# Variants of a minibinder against a bacterial DUF1905 domain-containing protein

The target was a bacterial DUF1905 domain-containing protein.

Target sequence: MLELNFEAELVEWRGPAPFFFAPIPSDCTGDIRAAAKLASYGWGVIPVTATIDGVAFTTSLFPKDGNYLLPLKVAVRKRHGITVGDRLSIGMSIVPLAV

Starting binder sequence: GKLLKRLFKNIKDNLDNYTPDELDDDTEDIALVIAFVLADELPPSVTKKQKDSFKKQFEAIYEASQRPGKTKEDAKAIYRAYYNLFIEILKAMQ

All structures and binding effects described here were computed, and it would take experiments to confirm them.

## 1. Leu3Lys

The Leu3Lys variant was predicted to bind about as well as the starting design. In the binder's first helix, Leu3 lay against Tyr41 in a target loop. Lysine kept that contact and also reached target Leu97, while binder Val33 picked up target Trp43.

A lysine has a long hydrocarbon stem beneath its charge, which probably stood in for leucine against the aromatic ring. The added contacts brought no clear benefit, and the starting design remained the current lead.

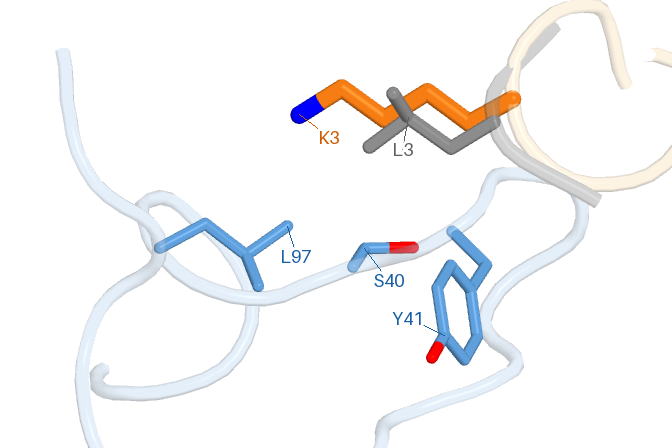
Leu3Lys is shown with the old side chain in gray, the new one in orange, and target Ser40, Tyr41 and Leu97 in blue. Here and below, any dashes link polar atoms that lie close in one sampled model; a bond that most other predictions lack is treated as absent in the text.

## 2. Leu4Met, Leu32Lys and Met93Arg

Together, Leu4Met, Leu32Lys and Met93Arg yielded a binder predicted to grip the target far less firmly than the current lead. Binder Leu4 had touched target Tyr41 and Trp43, and binder Met93, in helix 4, had also met Trp43. Leu32, in the binder's second helix, had nestled among target Phe19, Phe21, Phe62 and Pro71.

The variant could not be placed reliably on the target, so there were no new contacts to read. Burying a lysine's charge in that hydrophobic pocket seemed the likeliest problem, although the three changes were not separated. None was kept.

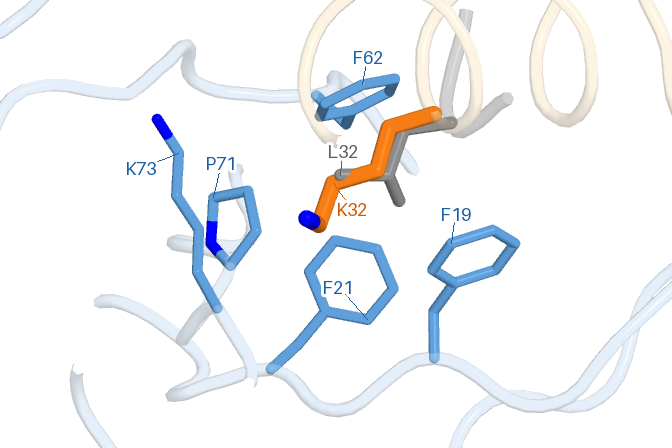
Leu32Lys is shown with target Phe19, Phe21, Phe62, Pro71 and Lys73.

## 3. Phe58Ala

Once Phe58Ala was in the sequence, predicted affinity was higher than for the current lead. From binder helix 3, the phenylalanine had spread across target Pro16, Ala17 and Phe19, whereas alanine reached only Pro16.

A smaller footprint did not itself explain the gain. The ring may have crowded this target loop, so that a methyl group let the surfaces settle together more comfortably. The variant became the current lead, and Ala58 was carried forward.

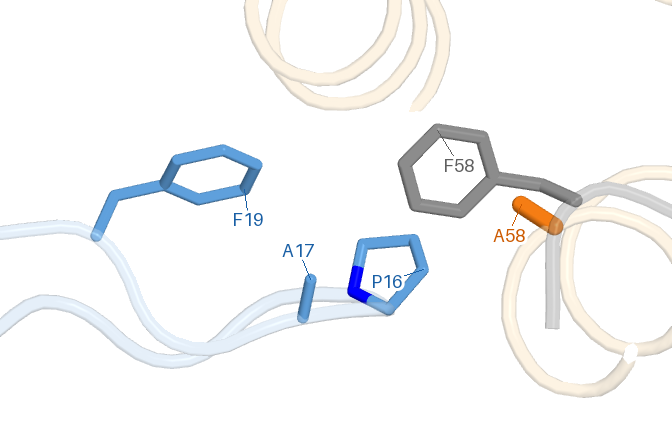
Phe58Ala appears beside target Pro16, Ala17 and Phe19.

## 4. Gly1Phe

With Gly1Phe, the modelled association with the target deteriorated sharply relative to the current lead. The glycine at the binder's amino terminus had only grazed target Tyr41, Gly42 and Trp43. Phenylalanine made a fuller contact with Trp43, but binder Phe36 lost target Val45 and gained target Trp13 and Lys64.

Pairing aromatic rings is often favorable, yet here it may have come at the price of shifting helix 2 in the middle of the interface. Gly1 stayed.

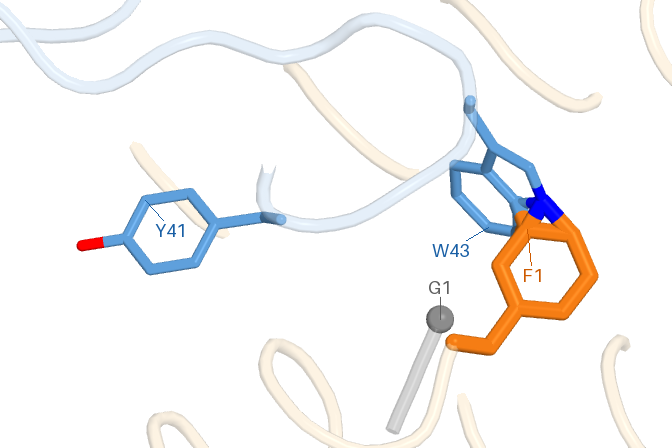
Gly1Phe is drawn with target Tyr41 and Trp43.

## 5. Glu28Met

Adding Glu28Met to the current lead was expected to make binding much weaker. Glu28, in binder helix 2, had rested against target Lys73 and Val74 and formed a hydrogen bond to the Val74 backbone. Methionine gave all of this up and lay against target Phe19 instead, while binder Phe36 lost target Val45.

A carboxylate is a good partner for an exposed backbone NH, and a thioether is a poor substitute. The result suggested that this polar anchor was worth more than extra hydrophobic contact, and Glu28 was retained.

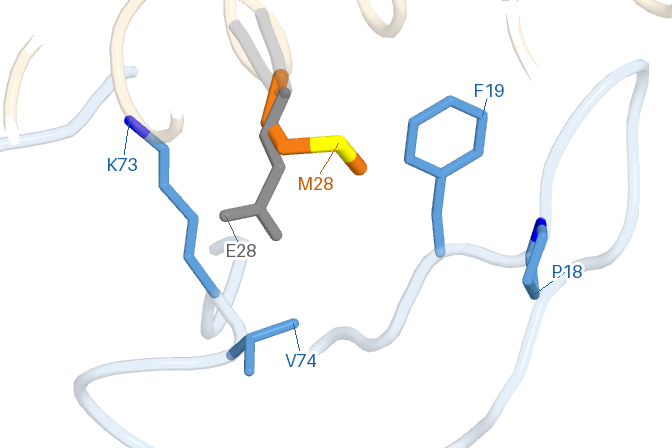
Glu28Met is shown with target Pro18, Phe19, Lys73 and Val74.

## 6. Asp40Pro, Glu59Gln and Phe86Leu

Set against the current lead, the variant with Asp40Pro, Glu59Gln and Phe86Leu was predicted to bind far more weakly. Proline in helix 2 removed the salt bridge from binder Asp40 to target Lys64. In helix 3, glutamine only brushed target Pro16, where glutamate had sat closely, and in helix 4, leucine failed to hold phenylalanine's contact with target Trp43.

The losses spread, with binder Leu4 leaving target Tyr41 and Trp43 and binder Asp25 no longer packing against target Lys73. Proline lacks the amide hydrogen that a helix uses and might have distorted the backbone, but no single change could be blamed. All three were dropped.

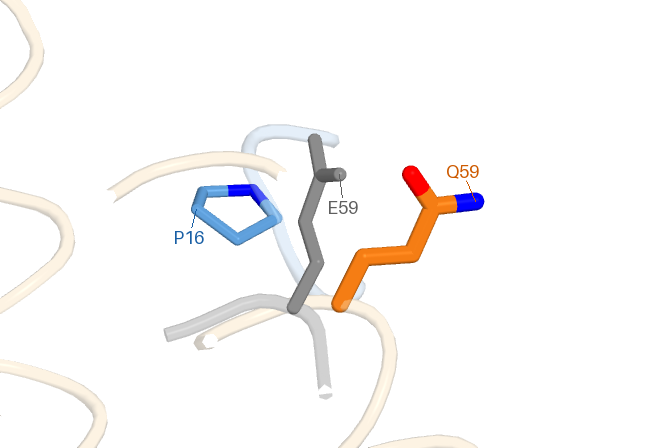
Glu59Gln appears next to target Pro16.

## 7. Ala35Leu

Ala35Leu gave a binder whose computed grip was much looser than that of the current lead. The alanine, in helix 2, had fitted against target Trp13, Pro16 and Phe19. Leucine kept the aromatic neighbors but exchanged Pro16 for target Gly15.

Around it, binder Phe36 traded target Val45 for Trp13, and binder Leu32 came against target Lys73 as binder Asp25 lost its packing there. Binder Glu41 also parted from target Trp43. This looked like a tight space being pried open by a larger side chain, and Ala35 stayed.

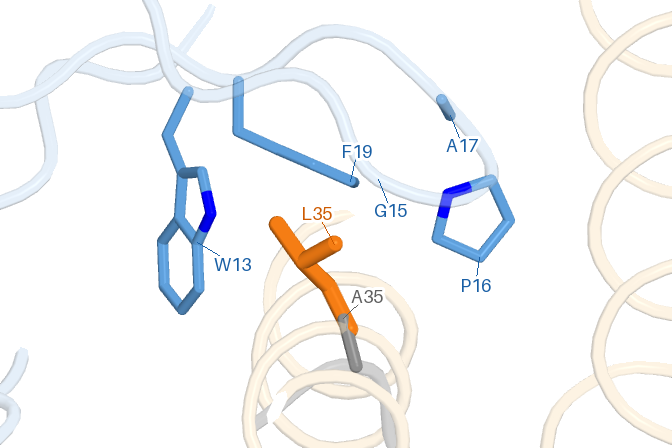
Ala35Leu is drawn among target Trp13, Gly15, Pro16, Ala17 and Phe19.

## 8. Arg80Lys

Once Arg80Lys was introduced, computed affinity fell far below that of the current lead. Neither side chain at this helix 4 position made a lasting contact with the target. Even so, the salt bridge between binder Asp40 and target Lys64 disappeared, as did the packing of binder Asp25 against target Lys73 and of binder Glu41 against target Trp43.

The charge was conserved, and direct contacts offered no explanation. Arginine might have helped support the binder's own fold, though that was conjecture. The change was not kept.

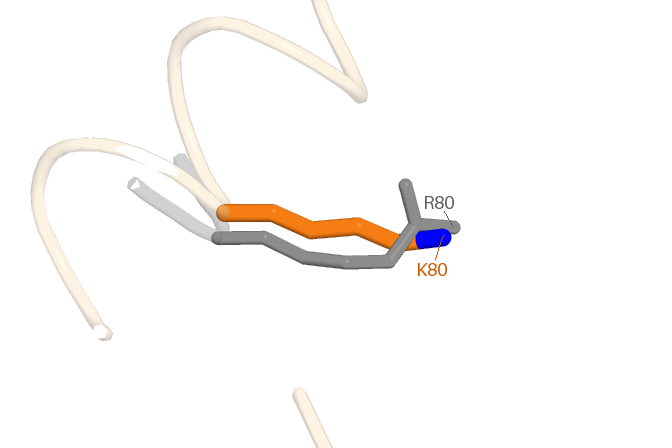
Arg80Lys is shown with no target residue close enough to be drawn.

## 9. Ala31Trp

With Ala31Trp, the predicted association seemed to weaken compared with the current lead. Both alanine and tryptophan leaned on target Phe19 from binder helix 2. Binder Phe36 gained target Trp43, while binder Asp25 lost its close fit against target Lys73.

The large indole found no additional partner, and its bulk may have nudged the helix out of position. The current lead was unchanged.

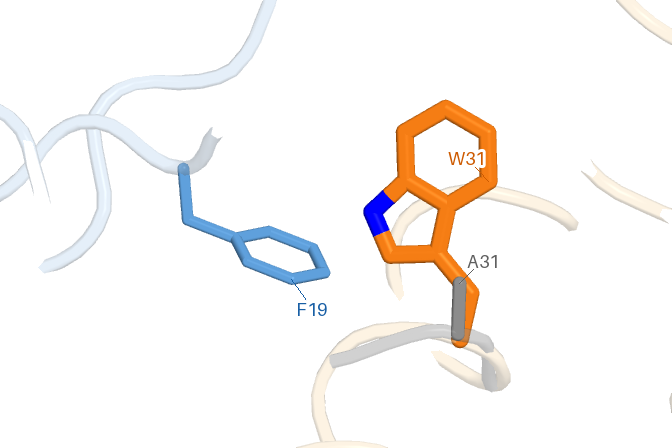
Ala31Trp appears beside target Phe19.

## 10. Tyr62Val

Putting Tyr62Val into the current lead was predicted to weaken binding greatly. From binder helix 3, tyrosine had covered target Ala17 and Pro18, but valine reached only Ala17. Also lost were the packing of binder Asp25 with target Lys73, that of binder Phe36 with target Val45, and the salt bridge from binder Asp40 to target Lys64.

Aromatic rings stack well against proline, and a short, branched side chain probably could not replace that surface. Tyr62 was retained.

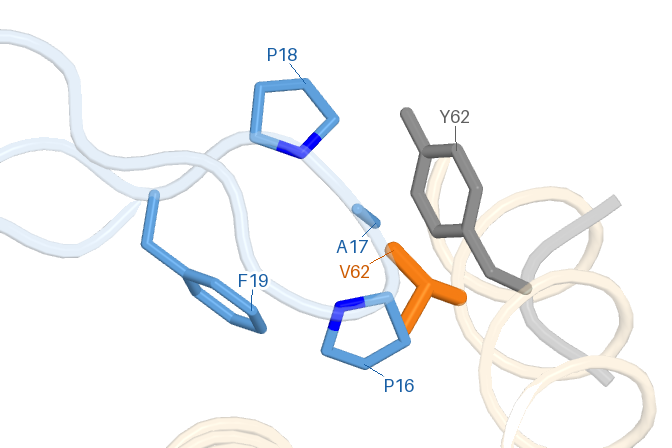
Tyr62Val is shown with target Pro16, Ala17, Pro18 and Phe19.

## 11. Tyr62Leu

Compared with the current lead, the Tyr62Leu variant was computed to bind much more weakly. Like valine, leucine held target Ala17 and missed Pro18. Binder Val33 gained target Trp43, but binder Phe36, Asp40 and Glu41 lost their respective links to target Val45, Lys64 and Trp43.

Leucine is longer than valine and better suited to a helix, so valine's poor helix propensity was unlikely to be the whole story. The missing tyrosine ring against target Pro18 fitted both results, and Tyr62 again stayed.

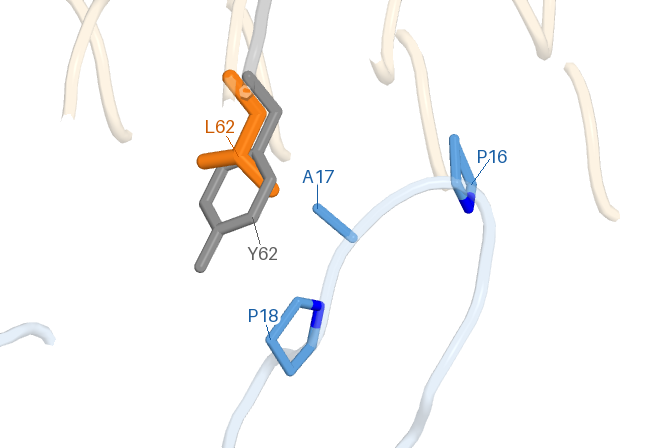
Tyr62Leu is drawn with target Pro16, Ala17 and Pro18.

## 12. Leu3Lys, Ala31Ser and Lys55Thr

Leu3Lys, Ala31Ser and Lys55Thr yielded a binder predicted to hold the target more firmly than the current lead. Binder position 3 still met target Tyr41, position 31 still met target Phe19, and position 55, in helix 3, still only skimmed target Pro16.

Binder Phe36 gained target Trp43, but that had also happened with Ala31Trp, so the contacts did not account for the improvement. Leu3Lys alone had been neutral in the starting design, and the credit belonged to the combination. All three changes passed into the new current lead.

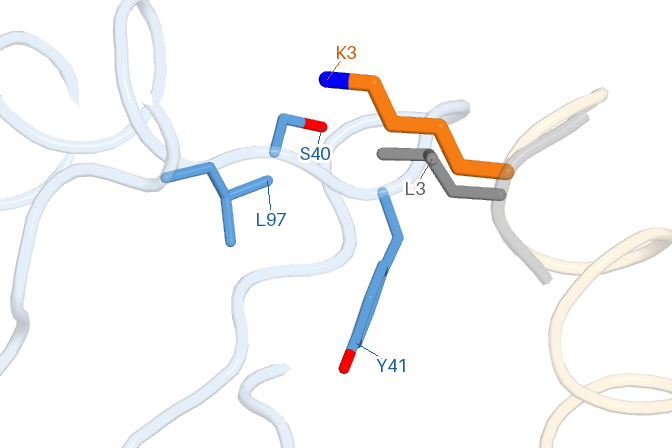
Leu3Lys appears with target Ser40, Tyr41 and Leu97.

## 13. Glu41Val

Once Glu41Val was in place, modelled affinity rose above that of the current lead. Both side chains lay against target Trp43 from binder helix 2, and no contacts shifted elsewhere.

The benefit probably came from the character of the contact. Valine offered the indole a compact nonpolar surface, whereas glutamate had brought a charge that prefers to remain in water. This variant became the current lead.

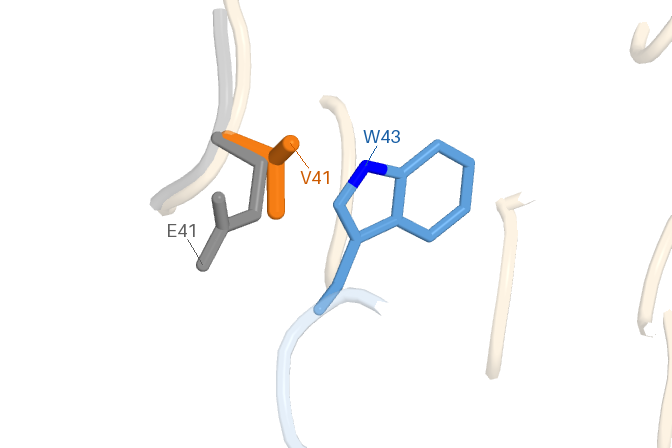
Glu41Val is shown next to target Trp43.

## 14. Gly1Arg

With Gly1Arg, the computed association appeared poorer than for the current lead. Arginine settled against target Trp43, where glycine had made only glancing contact with target Tyr41, Gly42 and Trp43.

Arginine can interact well with an aromatic face, and nothing was lost elsewhere, so the contacts left the decline unexplained. Taken with Gly1Phe, it suggested that bulk at this terminus was unhelpful, whether charged or nonpolar. Glycine was kept.

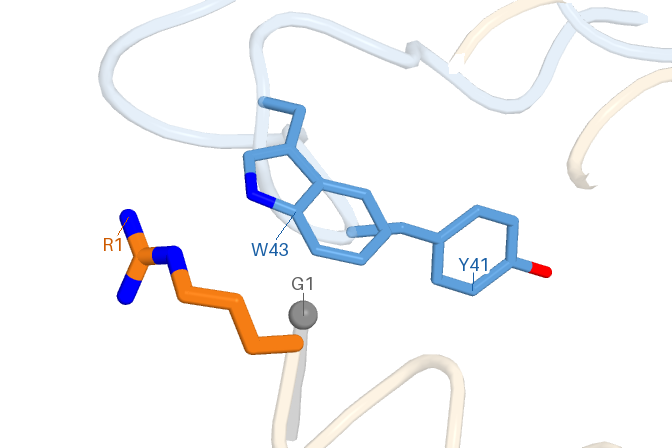
Gly1Arg is drawn beside target Tyr41 and Trp43.

## 15. Leu32Met

Adding Leu32Met to the current lead was expected to leave binding about the same. Methionine occupied the same pocket as leucine, lined by target Phe19, Phe21, Phe62 and Pro71, although binder Leu7 lost touch with target Tyr41.

The pocket apparently accepted another hydrophobic side chain of similar size, consistent with the earlier suspicion about lysine's charge. With no clear gain, Leu32 stayed.

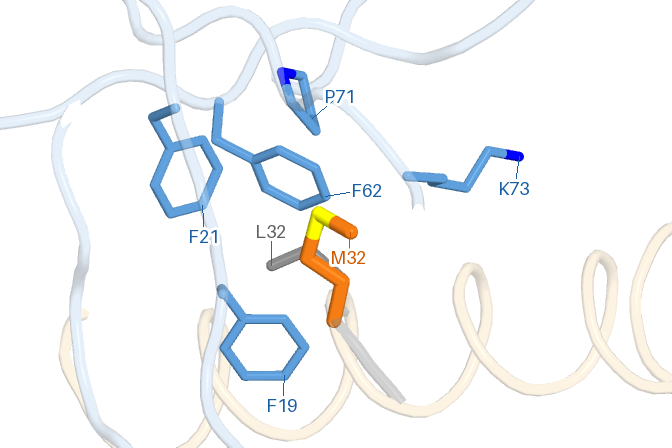
Leu32Met appears among target Phe19, Phe21, Phe62, Pro71 and Lys73.

## 16. Ser31Ala

The Ser31Ala variant and the current lead were predicted to bind about equally. Restoring the original alanine preserved the contact with target Phe19.

The serine hydroxyl therefore seemed to add little in this background. Either small residue served at a position where tryptophan had fared worse, pointing to size as the main constraint. Ser31 remained in the current lead.

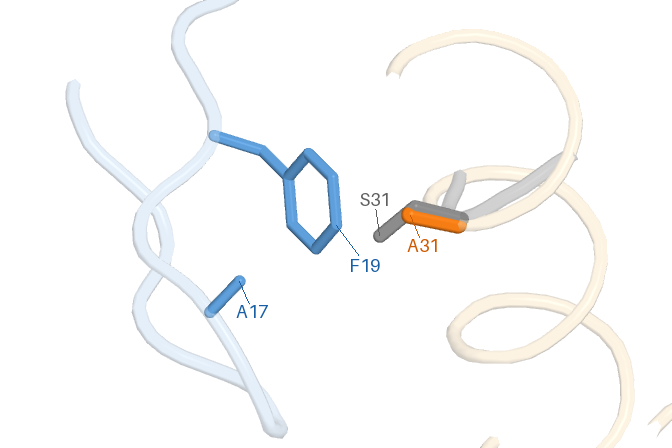
Ser31Ala is shown with target Ala17 and Phe19.

## The final design and what the target favored

The best design overall was variant 13, which carried Leu3Lys, Ala31Ser, Glu41Val, Lys55Thr and Phe58Ala. It was predicted to bind far better than the starting design, and its interface was modelled with confidence.

Final binder sequence: GKKLKRLFKNIKDNLDNYTPDELDDDTEDISLVIAFVLADVLPPSVTKKQKDSFTKQAEAIYEASQRPGKTKEDAKAIYRAYYNLFIEILKAMQ

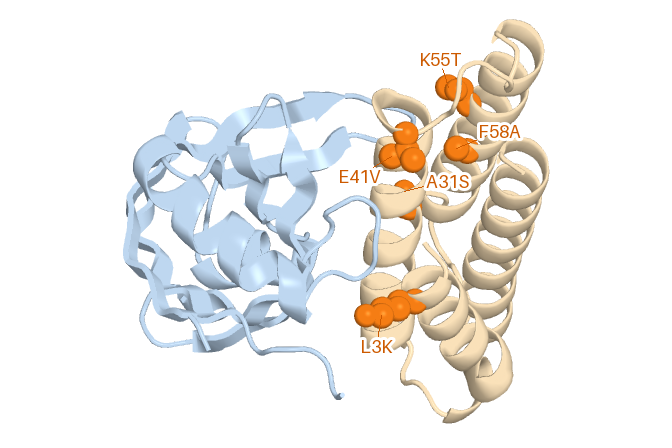
The final complex is shown with the target in pale blue, the binder in pale orange, and the side chains that differ from the start as orange spheres.

The predictions favored an interface built around binder helix 2. At its center, leucine or methionine at position 32 filled the pocket of target Phe19, Phe21, Phe62 and Pro71, while binder Phe36 spanned target Trp43, Val45, Phe62 and Pro63. Target Trp43 was also surrounded by binder Leu4, Val37, Val41, Phe86 and Leu90, with nonpolar valine preferred to glutamate at 41. Beside target Tyr41, binder position 3 accepted leucine or lysine.

Acidic binder residues flanked this hydrophobic center. Asp25 and Asp29 paired with target Lys73, Asp40 paired with target Lys64, and Glu28 hydrogen-bonded to the backbone of target Val74. Facing the target stretch from Trp13 to Phe19, the predictions favored small side chains at binder positions 31, 35 and 58, with tyrosine at 62 to cover target Pro18.

They argued against bulk at binder positions 1, 31, 35 and 58, against aliphatic replacements for Glu28 or Tyr62, and against exchanging Arg80 for lysine. Charge at 32 and proline at 40 also looked risky, though each was tried only alongside other changes.